Designing a minibinder for the bacterial regulator DevR

The target is the bacterial transcriptional regulatory protein DevR (DosR).

Target sequence: MLIFVKDPTTPITVAVVNDYPIVVAGVAHLLASDPRITVVEHAANTTPRSRVDIALFDTFAAGDHLENDVIPLLEAPYIGKVIIYSWDPQDAHARQAMALGAAGFLDKRISAEQLADALISIHTGKHTHIQAPDHTTPGVKKWPGQTAGLSPREAEVVALITQGFTNDQIAQSCYLSINSVKSYIRSAYRKMGVERRSQAVLWGIQNGMQPQTIRTSI

Starting binder sequence: DFEDELKKFSKKQKLYILSVLIRQSKYEYLKVRDAYIKEGSNDFEKLKEAKDEVMYYQRLYERVMR

A model of the two together, with the target as the first chain:
Amino acid sequence: MLIFVKDPTTPITVAVVNDYPIVVAGVAHLLASDPRITVVEHAANTTPRSRVDIALFDTFAAGDHLENDVIPLLEAPYIGKVIIYSWDPQDAHARQAMALGAAGFLDKRISAEQLADALISIHTGKHTHIQAPDHTTPGVKKWPGQTAGLSPREAEVVALITQGFTNDQIAQSCYLSINSVKSYIRSAYRKMGVERRSQAVLWGIQNGMQPQTIRTSI
Amino acid sequence: DFEDELKKFSKKQKLYILSVLIRQSKYEYLKVRDAYIKEGSNDFEKLKEAKDEVMYYQRLYERVMR
């Protein structure tokens, strides 16, 4: 029986999978400069169609819905490995993902270099759960808006606002009630010093929340 | 002033910002219009204000395009 083995010198192929149809997390941009990795597909709230070495599941929140989002990816025979990329710091969600069969759980607070290295390490057979370094580590990137006091969830909500999402769309994307979304917005606006949604959009662009170029199948 | 703040951005950023605000204001206009037509709201001034906001961002968008 012939076994086709991918040439180890070719770039690792990645499909970026988001849990929201129009959200583009910055992960494709973070990886674009690394020649060892090629993002070949972007799939929002659906299973990618391309044969890929890695499906990177880019989520705002893991939670009770993690199983529903991850199992279809794990069951796809054309996806090599599934990796979760999340702001969620809870070890319980990482253990759940690994128990389901995910090959890694990566904190969105890690640097672009750490992300690329982790993808390569996992592709070569290592199982990895990387939590962000502590906040005193020099050079560690955090989330946009942290210096204004935004929590990770508030920053994601403001990023969605900057992309034109309605409160209903944010609630659906983040698996939150509409009242929780409104509460996050009120808290974020106070911290940002803005009163209107138009001001929040301007603020988001000025503070690194501008969406990156969206790429579909390459 | 919104327009003064908008001047700080590149042309490409301005068009993006305005496209977002057009979409958001259209969504709000449709909600207000549905309340007015289907649910018996008599608040015509709210409907007019919502429509005027859509037109405001659309005119700015066209001005930036030129």

All structures and binding effects described here are computed predictions, not experimental measurements.

The first mutant changes binder valine 20 to leucine and glutamine 24 to phenylalanine. Its predicted affinity is about the same as that of the starting design, which stays the template, the best design so far and the basis of the next mutant. Leu20 trades contact with target Val201 for Thr162. Phe24 gives up a hydrogen bond to the backbone of target Ile161 but lies against that residue and Phe165, so new packing may offset the losses.

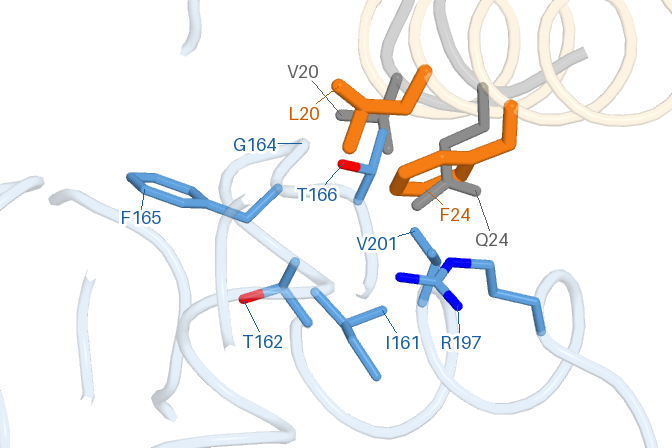
Valine 20 to leucine and glutamine 24 to phenylalanine, with old side chains gray, new ones orange, and target residues, including Ile161, Phe165 and Val201, blue. In every panel, a dashed line is a polar contact in that particular model; the text goes by what most predictions agree on, which may be fewer bonds.

Phenylalanine 2 to serine with glutamate 5 to arginine gives what is predicted to be a worse binder. In the template, Phe2 rests on target Ser198 and Leu202, while Glu5 only grazes the latter. The mutant has no reliable placement, perhaps because serine is too small and polar to cover the leucine.

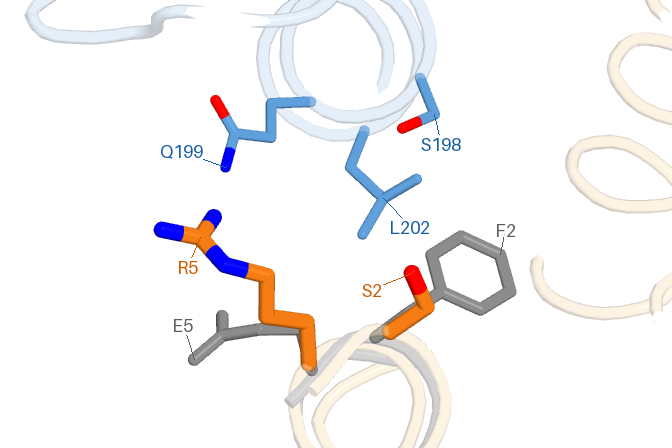
Phenylalanine 2 to serine and glutamate 5 to arginine, beside target Ser198 and Leu202.

Swapped into the template, isoleucine 17 to leucine, arginine 23 to valine and tyrosine 27 to phenylalanine greatly impair predicted binding. Ile17 normally sits against target Val201, Leu202 and Ile205, while Arg23 and Tyr27 hydrogen-bond to the target's Gln163 backbone and Asp168, respectively. Neither bond is possible with the new side chains, but with no dependable model of the complex, the blame cannot be divided.

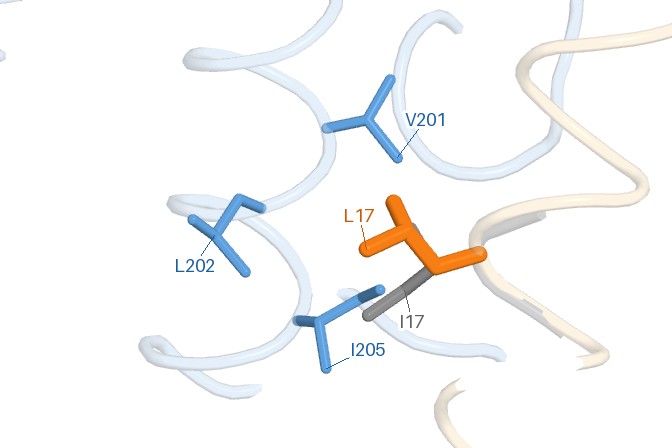
Isoleucine 17 to leucine, beside target Val201, Leu202 and Ile205.

Against the template, tyrosine 16 to phenylalanine with tyrosine 57 to glutamine loses heavily on predicted binding. Tyr16 hydrogen-bonds to the backbone of target Thr162 and leans on Ile205 and Pro211, whereas Tyr57 only brushes target Ser198. No convincing complex emerges. The missing Tyr16 hydroxyl is a plausible cause, though it is not tested alone.

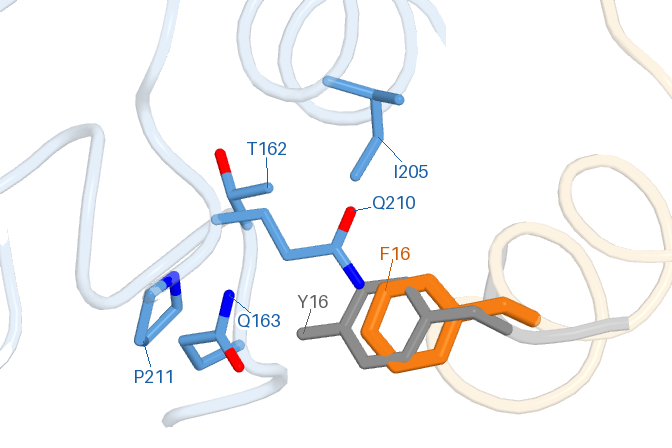
Tyrosine 16 to phenylalanine, near target Thr162, Ile205 and Pro211.

With phenylalanine 9 to leucine and leucine 21 to arginine, modelled affinity is far lower than the template's. Phe9 covers target Leu202, Ile205 and Gln206, and Leu21 meets target Ser198 and Val201. The mutant's position is uncertain, but shrinking one side chain and charging the other probably suits this largely nonpolar surface poorly.

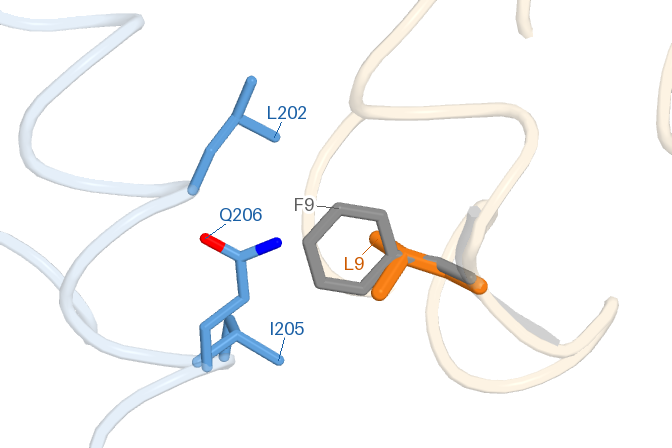
Phenylalanine 9 to leucine, overlaid on the template's pose, with target Leu202, Ile205 and Gln206.

Arginine 23 to lysine, glutamine 24 to histidine and asparagine 42 to aspartate make a better predicted binder, which becomes the template. Positions 23 and 24 lose their hydrogen bonds to the target backbone, but His24 forms one with target Arg197 while also lying against it. That pairing may explain the gain, although the mutations arrive together. Position 42 has no lasting target contact before or after.

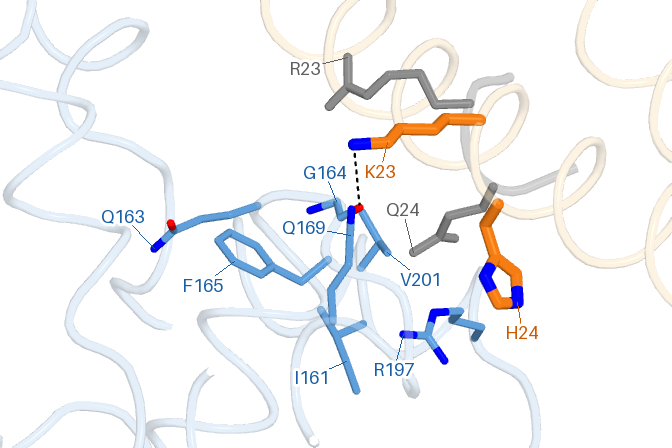
Glutamine 24 to histidine and arginine 23 to lysine, near target Ile161, Gln163 and Arg197.

Introduced into this template, phenylalanine 9 to asparagine and glutamine 13 to isoleucine weaken computed binding. Asn9 hardly reaches target Leu202 and Ile205, which the aromatic ring covered. Ile13 cannot make the glutamine's hydrogen bond to target Gln210, so both mutations may contribute.

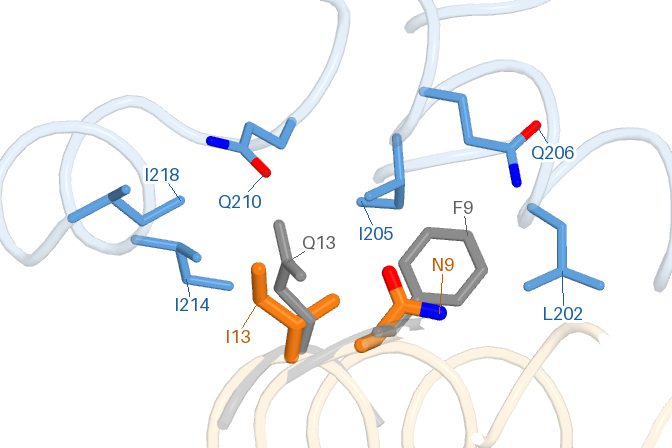
Phenylalanine 9 to asparagine and glutamine 13 to isoleucine, beside target Leu202, Ile205 and Gln210.

Compared with the template, phenylalanine 9 to aspartate with lysine 12 to threonine is expected to lose on binding by a wide margin. Asp9 hydrogen-bonds to target Gln206 but abandons the packing on Leu202 and Ile205, while position 12 remains peripheral. Binder Lys23 also gains a bond to target Tyr20. New polar contacts apparently do not replace the ring's hydrophobic cover.

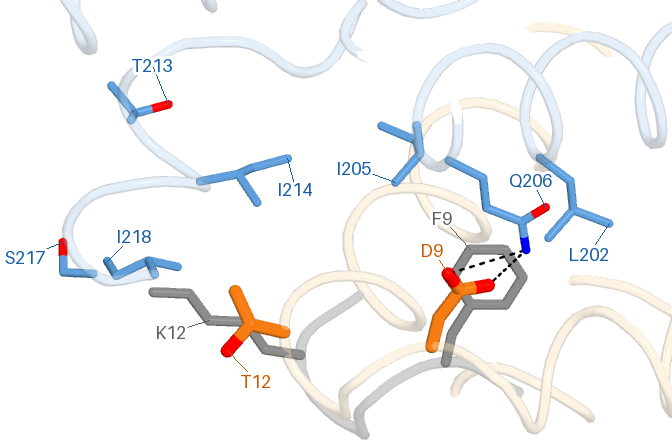
Phenylalanine 9 to aspartate and lysine 12 to threonine, near target Leu202, Gln206 and Ile214.

For glutamate 53 to arginine with tyrosine 57 to glycine, predicted affinity falls below the template's. Glu53 forms a salt bridge with target Arg196, and neither new residue holds a target contact. Charge reversal is a likely cause, though flexible glycine may also loosen the binder's third helix.

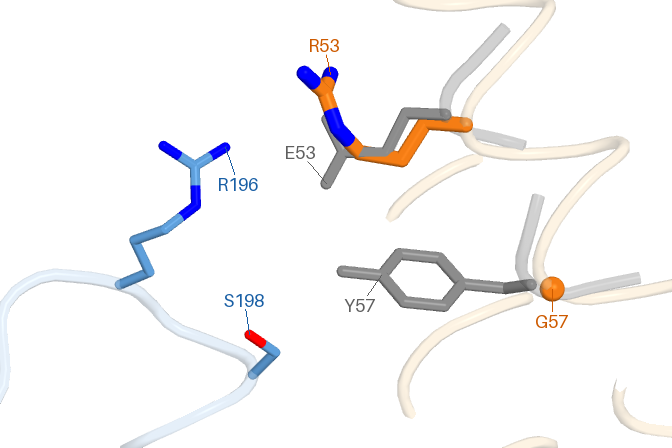
Glutamate 53 to arginine and tyrosine 57 to glycine, beside target Arg196 and Ser198.

Glutamate 5 to isoleucine, valine 20 to lysine and lysine 23 to histidine yield a far worse binder in the prediction, with no trustworthy bound structure. Of the original residues, only Val20 packs firmly, against target Val201. Putting a long, charged side chain at this nonpolar contact is the most obvious suspect.

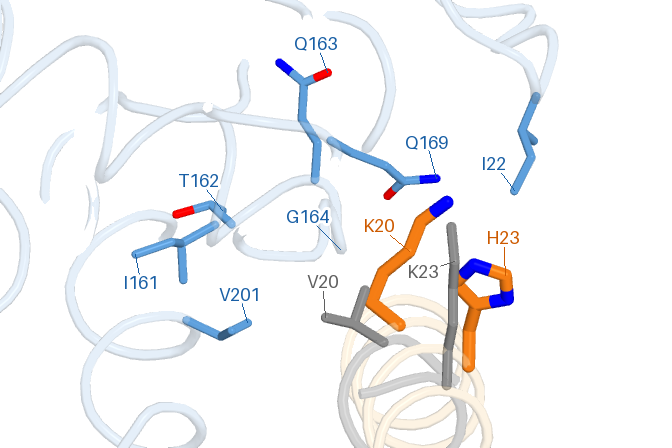
Valine 20 to lysine and lysine 23 to histidine, near target Thr162, Gly164 and Val201.

Placed in the template, lysine 12 to glutamate and lysine 31 to glutamate boost predicted binding, and both are carried forward. Glu12 settles against target Ile214, which the lysine only skimmed, while position 31 still makes no stable contact. Binder His24 adds a hydrogen bond to the backbone of target Ile161, and binder Val20 reaches target Thr162. The altered charge may seat the helix better, but neither mutation can be credited alone.

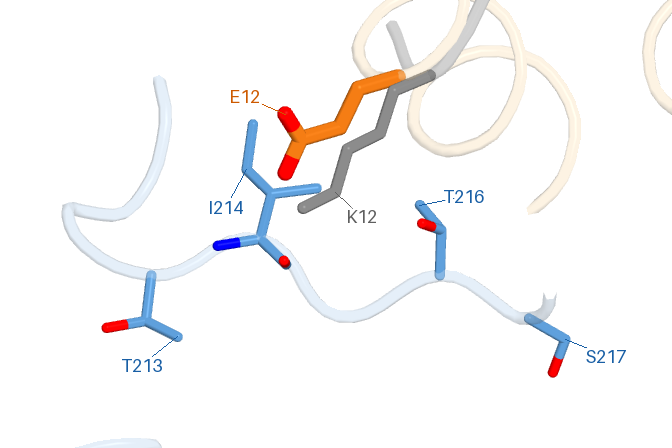
Lysine 12 to glutamate, beside target Thr213 and Ile214.

Against the new template, glutamine 13 to asparagine with leucine 15 to histidine loses on modelled binding. Asn13, shorter by a methylene group, no longer hydrogen-bonds to target Gln210, and His15 gives up the leucine's contact with target Thr216. Either loss could matter.

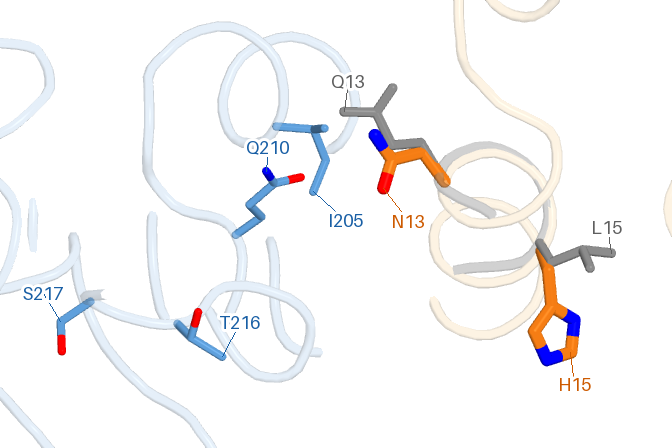
Glutamine 13 to asparagine and leucine 15 to histidine, near target Gln210 and Thr216.

With leucine 15 to lysine, tyrosine 16 to glutamine and tyrosine 57 to glycine, computed affinity is much lower than the template's. The mutant cannot be placed with confidence. It lacks the Tyr16 side chain that links target Thr162 with Ile205, Pro211 and Ile214. This again suggests that the tyrosine matters, although the other mutations may add to the damage.

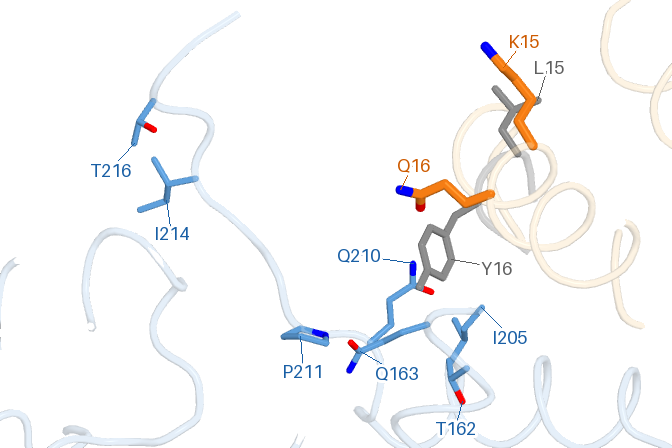
Tyrosine 16 to glutamine and leucine 15 to lysine, beside target Thr162, Ile205 and Thr216.

Histidine 24 to glutamine with glutamate 62 to alanine produces a worse predicted binder. Gln24 keeps the hydrogen bond to the target's Ile161 backbone but loses the one to Arg197. Since position 62 makes no steady contact in either form, the result supports a preference for histidine at 24.

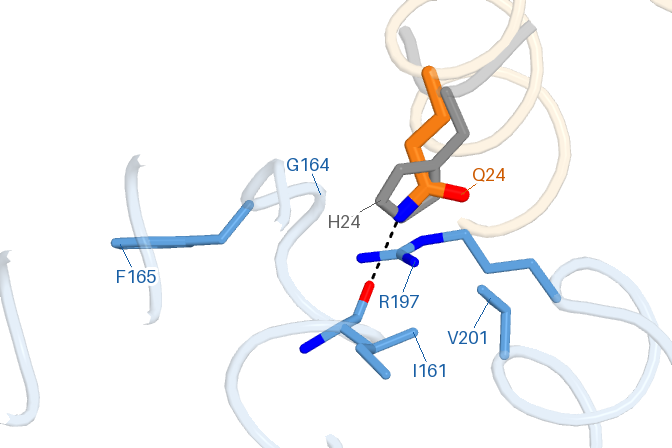
Histidine 24 to glutamine, near target Ile161, Gly164 and Arg197.

Swapped into the template, glutamate 12 to serine and histidine 24 to phenylalanine impair modelled binding. Ser12 scarcely reaches target Ile214. Phe24 still lies against target Arg197 but makes none of histidine's hydrogen bonds, suggesting that a ring serves better here when it has polar atoms.

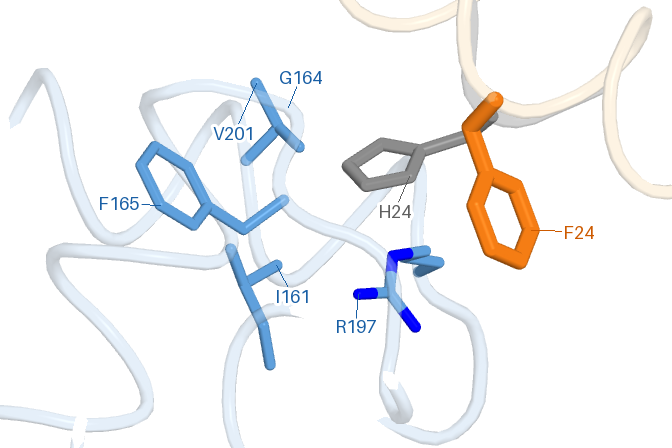
Histidine 24 to phenylalanine, near target Ile161, Phe165 and Arg197.

Set against the template, serine 19 to proline with tyrosine 27 to glutamine wins on predicted binding and becomes the new template. Gln27 rests on target Thr166 as the tyrosine did, and position 19 stays out of steady contact. Binder Tyr16 gains packing on target Gln210, while binder Gln13 loses its hydrogen bond there. The contacts do not explain the improvement, particularly as proline usually strains a helix.

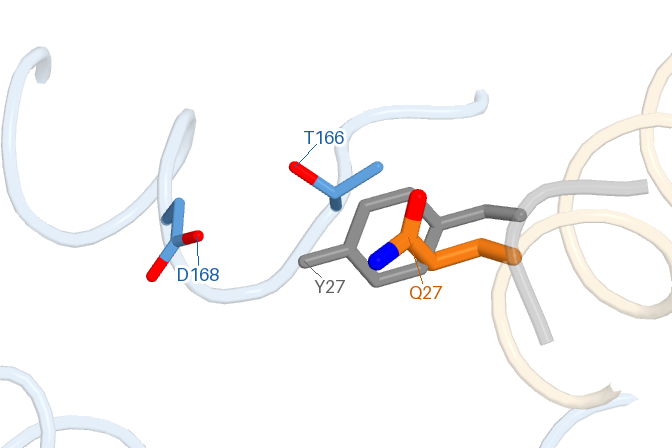
Tyrosine 27 to glutamine, beside target Thr166 and Asp168.

With leucine 6 to tyrosine and tyrosine 16 to arginine, expected affinity is lower than this template's. Position 6 only grazes target Leu202 either way. Arg16 bonds to the backbone of target Pro211 and lies against Ile214, leaving Thr162 and Ile205. These and other new contacts seem not to make up for the tyrosine.

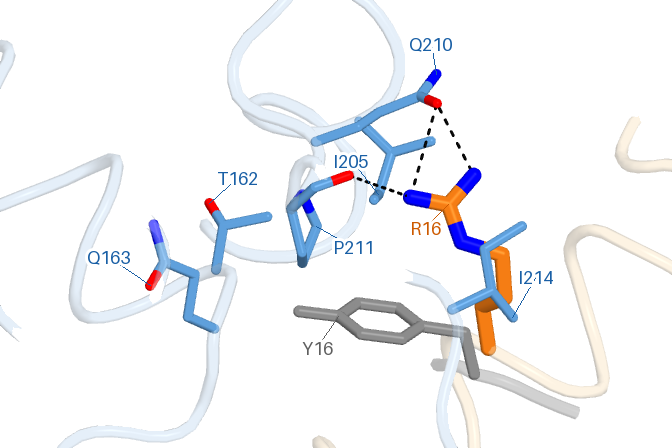
Tyrosine 16 to arginine, near target Thr162, Pro211 and Ile214.

The best design overall is therefore the template carrying Glu12, Pro19, Lys23, His24, Gln27, Glu31 and Asp42. It is predicted to bind far better than the starting design, with a confidently modelled interface.

Final binder sequence: DFEDELKKFSKEQKLYILPVLIKHSKQEYLEVRDAYIKEGSDDFEKLKEAKDEVMYYQRLYERVMR

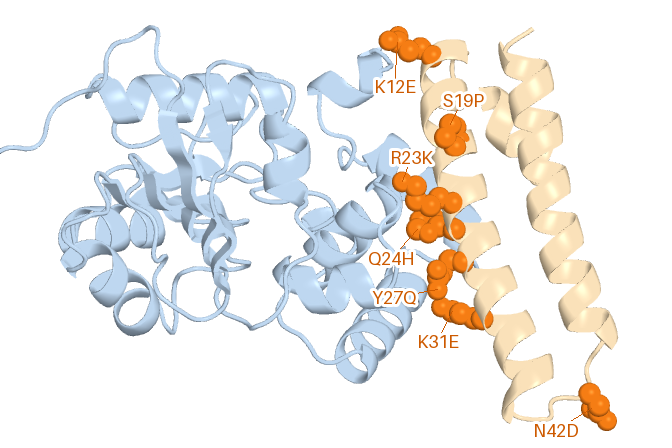
The final complex, with the target pale blue, the binder pale orange and the mutated side chains as orange spheres.

The predictions favor hydrophobic cover for the target helix bearing Val201, Leu202 and Ile205. The binder supplies it with aromatic Phe2 and Phe9 and aliphatic Ile17, Val20 and Leu21. Around that patch, they favor side chains with well-placed polar groups: Tyr16 bonding to the backbone of target Thr162, His24 bridging target Ile161 and Arg197, and acidic Glu53 facing target Arg196. Binder Gln13, Lys23 and Gln27 complete the interface, and glutamates at 12 and 31 are favored as a pair over lysines.

Because every mutant combines mutations, the lessons for single positions remain inferences. The predictions argue against small polar or charged residues over the hydrophobic patch, against replacing Tyr16 or His24, and against reversing the charge at 53. A new hydrogen bond appears to be a poor trade when it costs aromatic packing.